Researcher: How can an antibody grip a patch of helices and loops where hydrophobic side chains sit among polar groups and charges of both signs? That is the problem at this site on a DUF4326 domain-containing protein from Streptomyces.

The target sequence is: MTSPPARVQRARIKGQPGMPPGAVYVGRPTRWGSPFTVAGAIDNGYAETPEQARAVCTTVFRSWLRGNRDWWMGPKADATRERILAGLPELRGRDLACWCPLPAEGETDHCHAAVLLEIANQPDKQA

The starting Fv is: VH: QVQLVQSGAEVKKPGASVKVSCKAFGYTFTDYNMHWVRQAPGQGLEWVGWIIIKEDRTYYAQKFQGRVTMTRDTSISTAYMELSRLRSDDTAVYYCARTLRLKRAAAIWGQGTMVTVSS VL: DIQMTQSPSSVSASVGDRVTIACRASESISNSLNWYQQRPGKAPQLLIYAASTLESGVPSRFSGSGSGTDFTLTINSLQPEDFATYYCQQYLLFPLTFGGGTKLEIK

Structure prediction before any mutation:
């Protein structure tokens, strides 16, 4: 009986990776990092707090991965999205780590890693 | 002061095209962006798309992709929406709506242009 | 697309009543939500933006609250001119989407 893959929080622990063995860190500067930043959301007036900004960025990242180009468009954006999507098989079944705080029990996880976790573990209809 | 004035009502047959104009007054036209929104009789509001005036760059709702073209002429502060291959369910009032300065929110609306599509 | 579910679809109320209208987004939109008032035969008018900020010239009896997915427009002490249709709209992601509207009728 295997536990489903989970989103884990990376911690700043001196001399240690700060995450369980086998988890994949998906934050910047890895290929998995979201181009939509908390600072950008606040600076452009979409959020007033980091908590609100994480929610905004998560929604935007999910929509962007689905092909929405309204926040970032052009060949570089399309190529970046395609690189992430092509790499999703590497994430399937793995715990995904990010610096973002974990949500309280029963609350939505507002982190791009939660989006990646969801998408990477969906049934593949086009193998 | 700040005002959007749209072209007059149009009656079209199915298969035709319509081009609605929206002339801006009282502000720097290229500093704001423009939405187009329609409302069928007795129905709610439906977003058609938007244009970034300074860059002449558009985004259309998927339902209208391939049938709508949004343009502007900055020399006369006028935005345009053209809808082609009209059908009876395109009958609606079409509004242009200018954004708030740094946000996508539509704040200033034109008076609307009734487009009626009938045989 | 972000779906906006607005309720109720209509409400009957008397002058002086307090009315609330709910709007729910299918995904978090933080505070990127407008409320519009539309009187019959007129263009929509912006009442509230950023979920809770009153547009200039809007009477203080209007207020908005909420963040994330659940939002409320409140009209305190209804006036005769408030009988209209009200729409919420998210402006975080394209396509921009409206709630289905709430028609406020005089009882």
């Amino acid at each position: 009986m295997t536990s489903p893959p989970a989103r884990v929080q990376r911690a700043r622990i001196k001399g240690q990776p700060g995450m369980p063995p086998g988890a994949v860190y998906v934050g910047r500067p890895t290929r998995w990092g979201s181009p939509f930043t908390v600072a950008g959301a606040i600076d452009n007036g979409y959020a007033e707090t980091p908590e609100q900004a994480r929610a905004v960025c998560t929604t935007v990242f999910r929509s962007w991965l689905r092909g929405n180009r309204d926040w970032w468009m052009g060949p570089k954006a399309d190529a970046t999205r395609e690189r992430i999507l092509a790499g999703l098989p590497e994430l399937r079944g793995r715990d995904l780590a990010c610096w973002c705080p974990l949500p309280a029990e029963g609350e939505t996880d507002h982190c791009h890693a939660a989006v990646l976790l969801e998408i990477a573990n969906q049934p593949d209809k086009q193998a | 002061q700040v005002q959007l004035v749209q072209s007059g009502a149009e009656v079209k047959k199915p298969g035709a095209s319509v081009k609605v104009s929206c002339k801006a007054f009282g502000y720097t036209f290229t500093d704001y962006n423009m939405h187009w929104v329609r409302q069928a009789p007795g129905q709610g509001l439906e977003w058609v798309g938007w244009i970034i005036i300074k860059e002449d760059r558009t985004y259309y709702a998927q339902k209208f992709q391939g049938r709508v073209t949004m343009t502007r002429d900055t020399s006369i502060s006028t935005a345009y929406m053209e809808l082609s291959r009209l059908r009876s369910d395109d009958t609606a009032v079409y509004y242009c709506a200018r954004t708030l300065r740094l946000k996508r929110a539509a704040a200033i609306w034109g008076q609307g242009t009734m487009v009626t599509v009938s045989s | 697309d972000i779906q906006m579910t607005q309720s109720p679809s209509s409400v009957s109320a008397s002058v002086g009543d307090r009315v609330t209208i709910a709007c729910r987004a299918s995904e978090s939109i933080s505070n990127s939500l407008n409320w519009y008032q539309q009187r019959p035969g007129k263009a929509p008018q912006l009442l509230i933006y950023a979920a809770s900020t009153l547009e200039s010239g809007v009477p203080s009896r209007f207020s908005g609250s909420g963040s994330g997915t659940d939002f409320t427009l409140t009209i305190n002490s209804l006036q005769p001119e408030d009988f209209a249709t009200y729409y919420c709209q998210q402006y975080l992601l394209f396509p921009l989407t409206f709630g289905g509207g709430t028609k406020l009728e005089i009882k």

Modeller: Structures and binding effects here are all model predictions, and experiments might show something different. H: and L: mark the binder's heavy and light chains, and unprefixed residues are the target's. Numbering is sequential along each chain. Each candidate is built from and compared with the best design so far, the reference. Initially that is the starting Fv, which has no reliable pose.

Researcher: What does H:R104W do in CDR-H3?

Modeller: It ranks lower, so the reference stays. A flexible cation becomes a bulky aromatic, but with neither design placed confidently, contacts cannot explain the result.

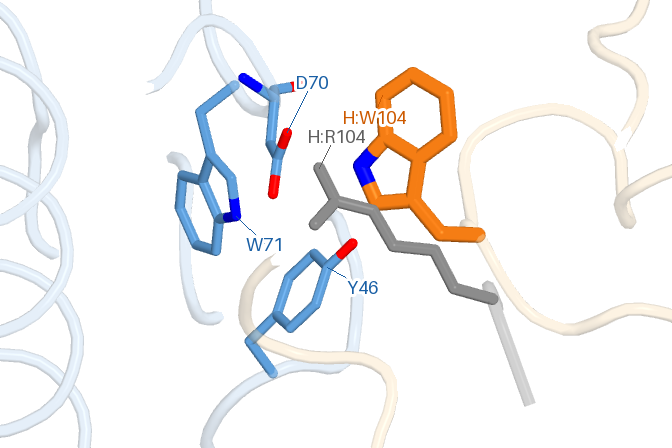
H:R104W with Y46, D70 and W71, showing the old side chain in gray, the new in orange and target residues in blue. Each close-up shows one of several predicted models, with close polar atoms joined by dashes; the text follows the consensus of the predictions, so the two can differ.

Researcher: And L:S28M/L:F94H?

Modeller: The modelled interaction gets much stronger, and this becomes the reference. A defined pose appears. In CDR-L1, L:M28 rests against helical A55 and makes a backbone hydrogen bond to T59. In CDR-L3, L:H94 makes backbone hydrogen bonds to loop residues N68 and D70, also packing against D70 and forming another hydrogen bond with it. The pair may anchor helix and loop together, though neither edit can be credited alone.

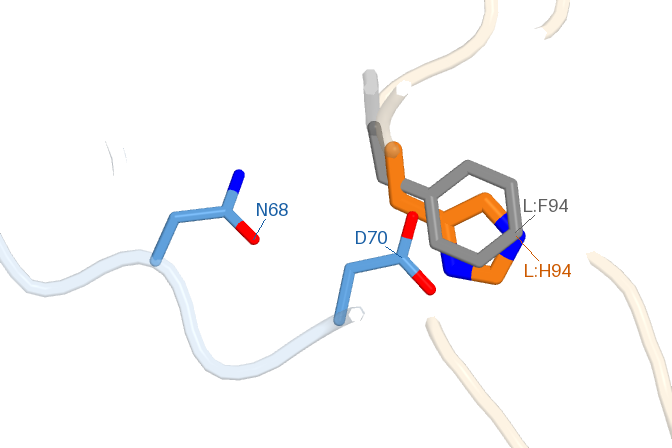
L:F94H with target residues N68 and D70.

Researcher: What about H:Y59N/H:A106L?

Modeller: It comes out behind in the prediction. The H:Y59 ring in CDR-H2 lies against D70, which the shorter asparagine only grazes. Neither side chain at H:106 makes lasting target contact. H:R57 gains contact with M73, but the H:R104 salt bridge to D70 and the L:L92 backbone hydrogen bond to W71 disappear, plausibly outweighing that gain.

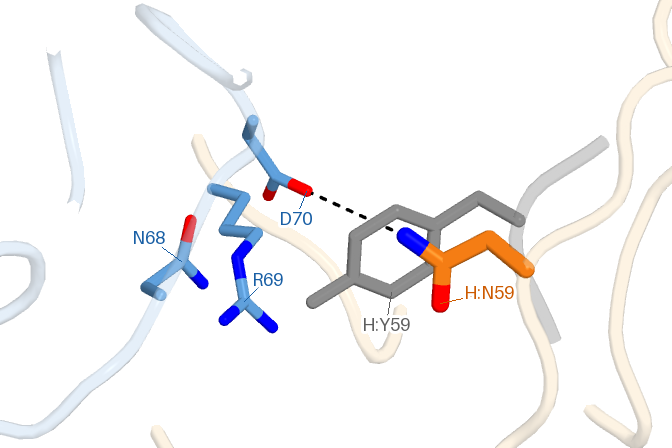
H:Y59N with target residues N68, R69 and D70.

Researcher: How does H:K103H/H:R104Q fare?

Modeller: It is a far poorer predicted binder. H:103 brushes G45 either way. Glutamine at H:104 keeps the hydrogen bond to Y46 but, being neutral, loses the salt bridge to D70. Elsewhere, L:Y91 meets Y46 while L:M28 leaves A55. The missing charge pair is a likely cause, although the edits are not separated.

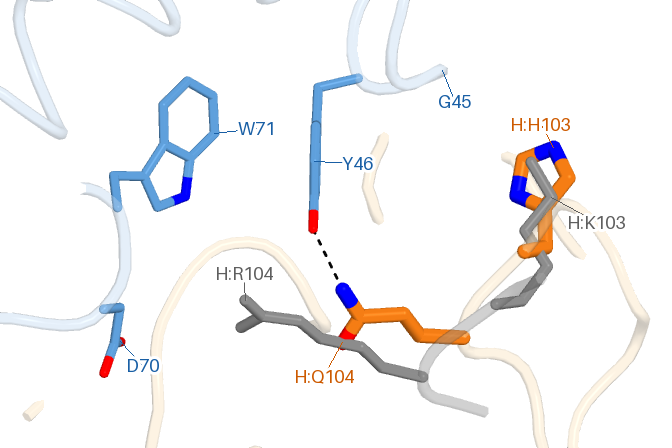
H:K103H/H:R104Q with target residues G45, Y46, D70 and W71.

Researcher: What happens with H:Y59W/L:E27R?

Modeller: The predicted effect is strongly negative, and the pose becomes uncertain. In the reference, L:E27 forms salt bridges with R62 and R66, so an arginine there would probably be repelled. Tryptophan might also fit against D70 less well than H:Y59 does.

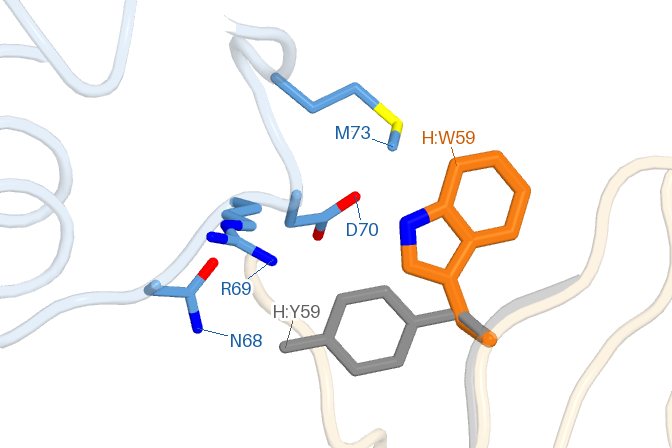
H:Y59W laid onto the reference pose, with N68, R69, D70 and M73.

Researcher: And H:Y59N/L:L92H?

Modeller: This candidate ranks far lower, with no dependable pose. In the reference, L:L92 nestles against Y46, V56 and T59 and has a backbone hydrogen bond to W71. A polar imidazole probably suits that largely nonpolar surface poorly, though the H:Y59 ring beside D70 is removed too.

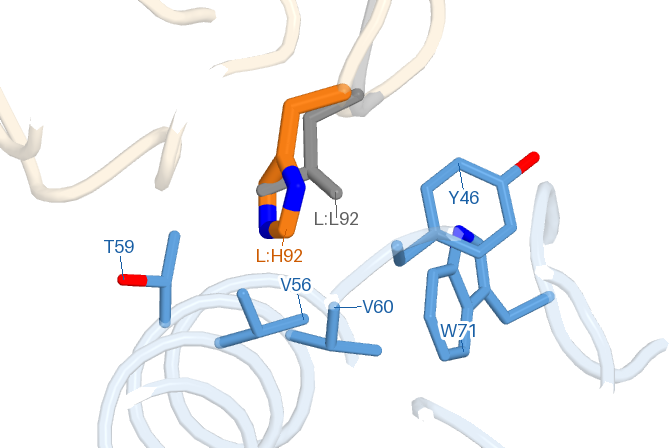
L:L92H laid onto the reference pose, with Y46, V56, T59, V60 and W71.

Researcher: What does H:Y59N/H:R104H give?

Modeller: The modelled interaction gets weaker. Histidine only skims N44 and G45, whereas arginine bonds with Y46 and D70, and asparagine again hardly reaches D70. H:R57 picks up M73, but L:L92 loses V56 and L:L93 loses V60. Arginine's length and charge appear useful, although this pair does not isolate them.

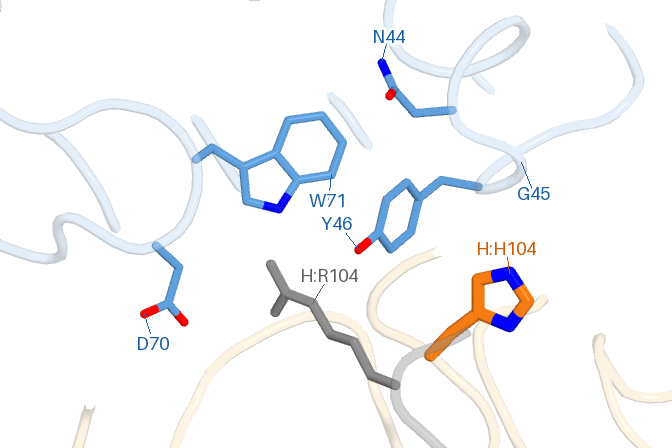
H:R104H with target residues N44, G45, Y46, D70 and W71.

Researcher: What about L:S30V in CDR-L1?

Modeller: It comes out far ahead in the prediction and becomes the reference. Serine makes only glancing contact with Y46, Q52 and V56, while valine sits against Q52 and V56. Its branched hydrocarbon likely covers this helix face better than a small hydroxyl group can. Nearby, L:L92 trades packing against V56 for W71.

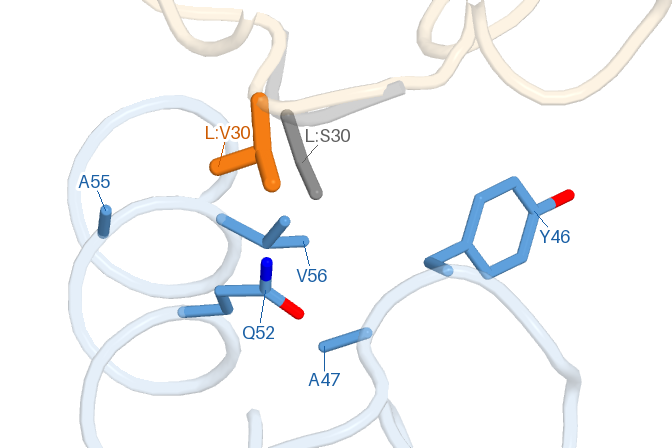
L:S30V with target residues Y46, A47, Q52, A55 and V56.

Researcher: And L:L93G in CDR-L3?

Modeller: It ranks much lower, and the binder can no longer be placed reliably. Glycine removes the side chain that lies against V60 and may also loosen the loop, disturbing its neighbours' backbone hydrogen bonds.

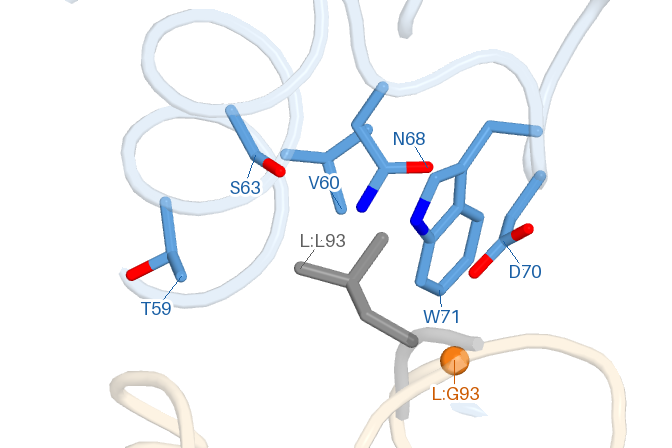
L:L93G with target residues T59, V60, S63, N68, D70 and W71.

Researcher: How does L:V30D/L:L93F compare?

Modeller: The modelled interaction gets much weaker. Aspartate touches A55, V56 and T59, hydrogen bonding to T59 but giving up Q52. Phenylalanine spreads beyond V60 to T59, S63 and W71. However, L:E27 loses its salt bridge to R66, and L:M28 loses its hold on A55 and T59. Burying a charge may be costly, or the larger ring may displace CDR-L1.

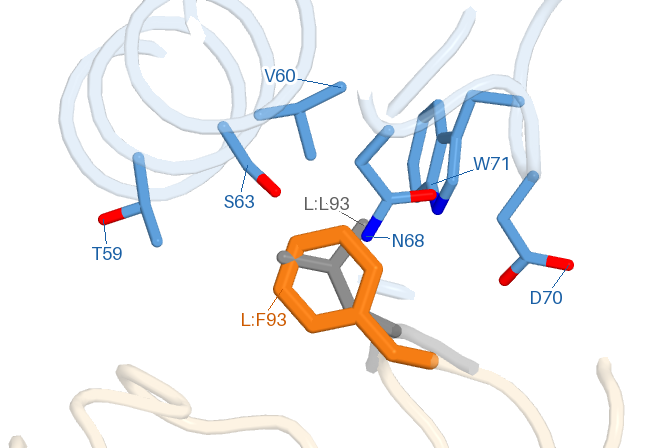
L:L93F with target residues T59, V60, S63, N68, D70 and W71.

Researcher: What follows from H:L102Q/L:H94A?

Modeller: The predicted effect is positive, and both edits enter the reference. H:Q102 just reaches N44, where leucine has no persistent contact. L:A94 gives up histidine's extra hydrogen bond to D70 but keeps the packing there and the backbone bonds to N68 and D70. H:Y59 now hydrogen bonds to N68 and lies against R69. Alanine may leave room for this target loop to settle, but either edit could be responsible.

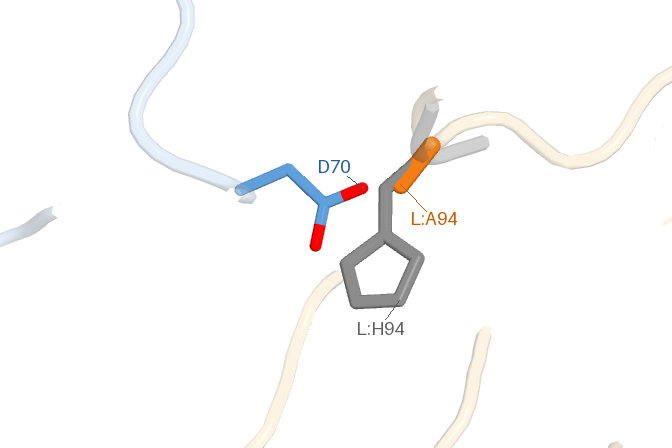
L:H94A with target residue D70.

Researcher: And L:N31Y/L:L92A?

Modeller: It falls far behind in the prediction and lacks a trustworthy pose. Alanine is probably too short to replace leucine against Y46, T59, V60 and W71. In CDR-L1, L:N31 only brushes G45, Y46 and E48, and a bulky tyrosine could crowd that edge.

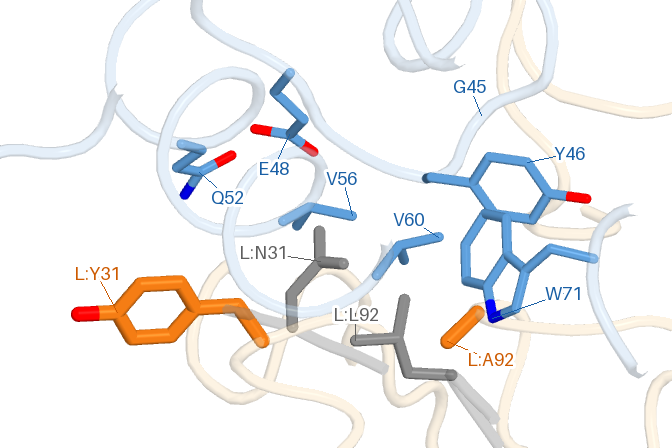
L:N31Y/L:L92A with target residues G45, Y46, E48, Q52, V56, V60 and W71.

Researcher: What does L:A94T do?

Modeller: It ranks about level, so the reference keeps alanine. Threonine preserves the backbone bonds to N68 and D70 and the packing, and adds a hydrogen bond to D70. That bond may merely repay the cost of stripping water from the polar groups.

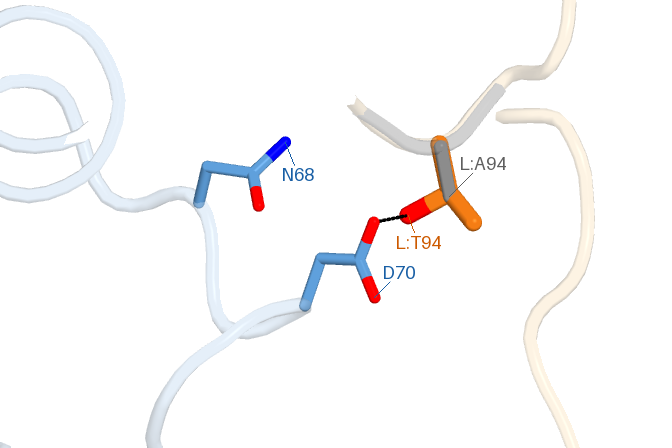
L:A94T with target residues N68 and D70.

Researcher: How about L:M28S/L:L93F?

Modeller: It is a much poorer predicted binder. Methionine lies against A55 and the target's H110, with a backbone bond to T59, while serine scarcely meets T59. Phenylalanine adds W71 to leucine's contacts with T59, V60 and S63. H:R104 gains packing with Y46 and L:V30 with A55, but H:Y59 loses N68 and R69, and H:K103 loses its hydrogen bond to the G45 backbone. Lost methionine packing and crowding by the ring could both contribute.

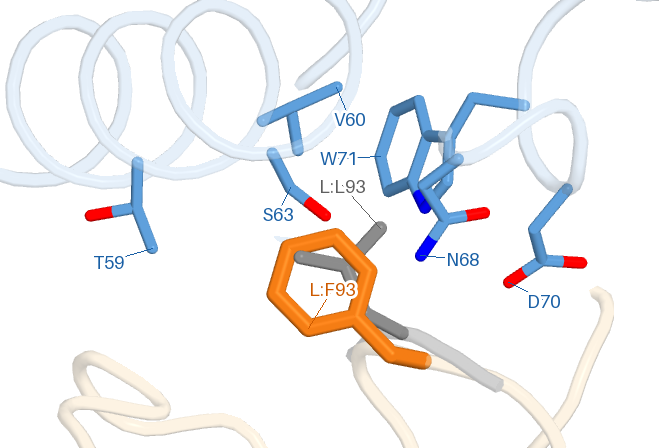
L:L93F with target residues T59, V60, S63, N68, D70 and W71.

Researcher: Which design ranks highest overall?

Modeller: The one carrying H:L102Q/L:S28M/L:S30V/L:F94A relative to the start. It ranks far higher than the starting Fv, and its predicted interface is confident.

Its sequence is: VH: QVQLVQSGAEVKKPGASVKVSCKAFGYTFTDYNMHWVRQAPGQGLEWVGWIIIKEDRTYYAQKFQGRVTMTRDTSISTAYMELSRLRSDDTAVYYCARTLRQKRAAAIWGQGTMVTVSS VL: DIQMTQSPSSVSASVGDRVTIACRASEMIVNSLNWYQQRPGKAPQLLIYAASTLESGVPSRFSGSGSGTDFTLTINSLQPEDFATYYCQQYLLAPLTFGGGTKLEIK

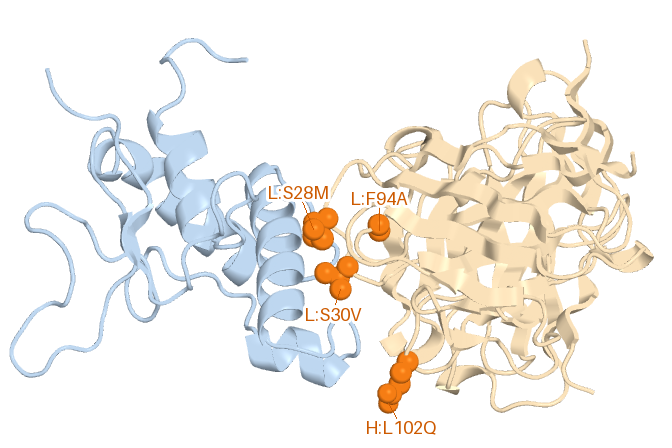
The whole final complex, with the target pale blue, the binder pale orange and side chains that differ from the start as orange spheres.

Researcher: What does this target want from a binder?

Modeller: The predictions favor nonpolar, nonaromatic side chains over the helical face: L:M28 at A55, L:V30 at Q52 and V56, and L:L92 and L:L93 around T59 and V60. Single edits support L:V30 and L:L93 most directly.

Around that patch, they favor complementary charges, with L:E27 facing R66 and H:R104 reaching D70, plus H:Y59 against the loop from N68 to D70. This evidence comes mostly from paired edits. L:94 holds that loop through backbone bonds, so alanine suffices and threonine does about as well.

The predictions argue against shrinking either CDR-L3 leucine and, less certainly, against histidine at L:92, phenylalanine at L:93, aspartate at L:30, or replacing H:Y59 or the salt bridge partners. Extra contacts at one position count for little when established ones are lost elsewhere.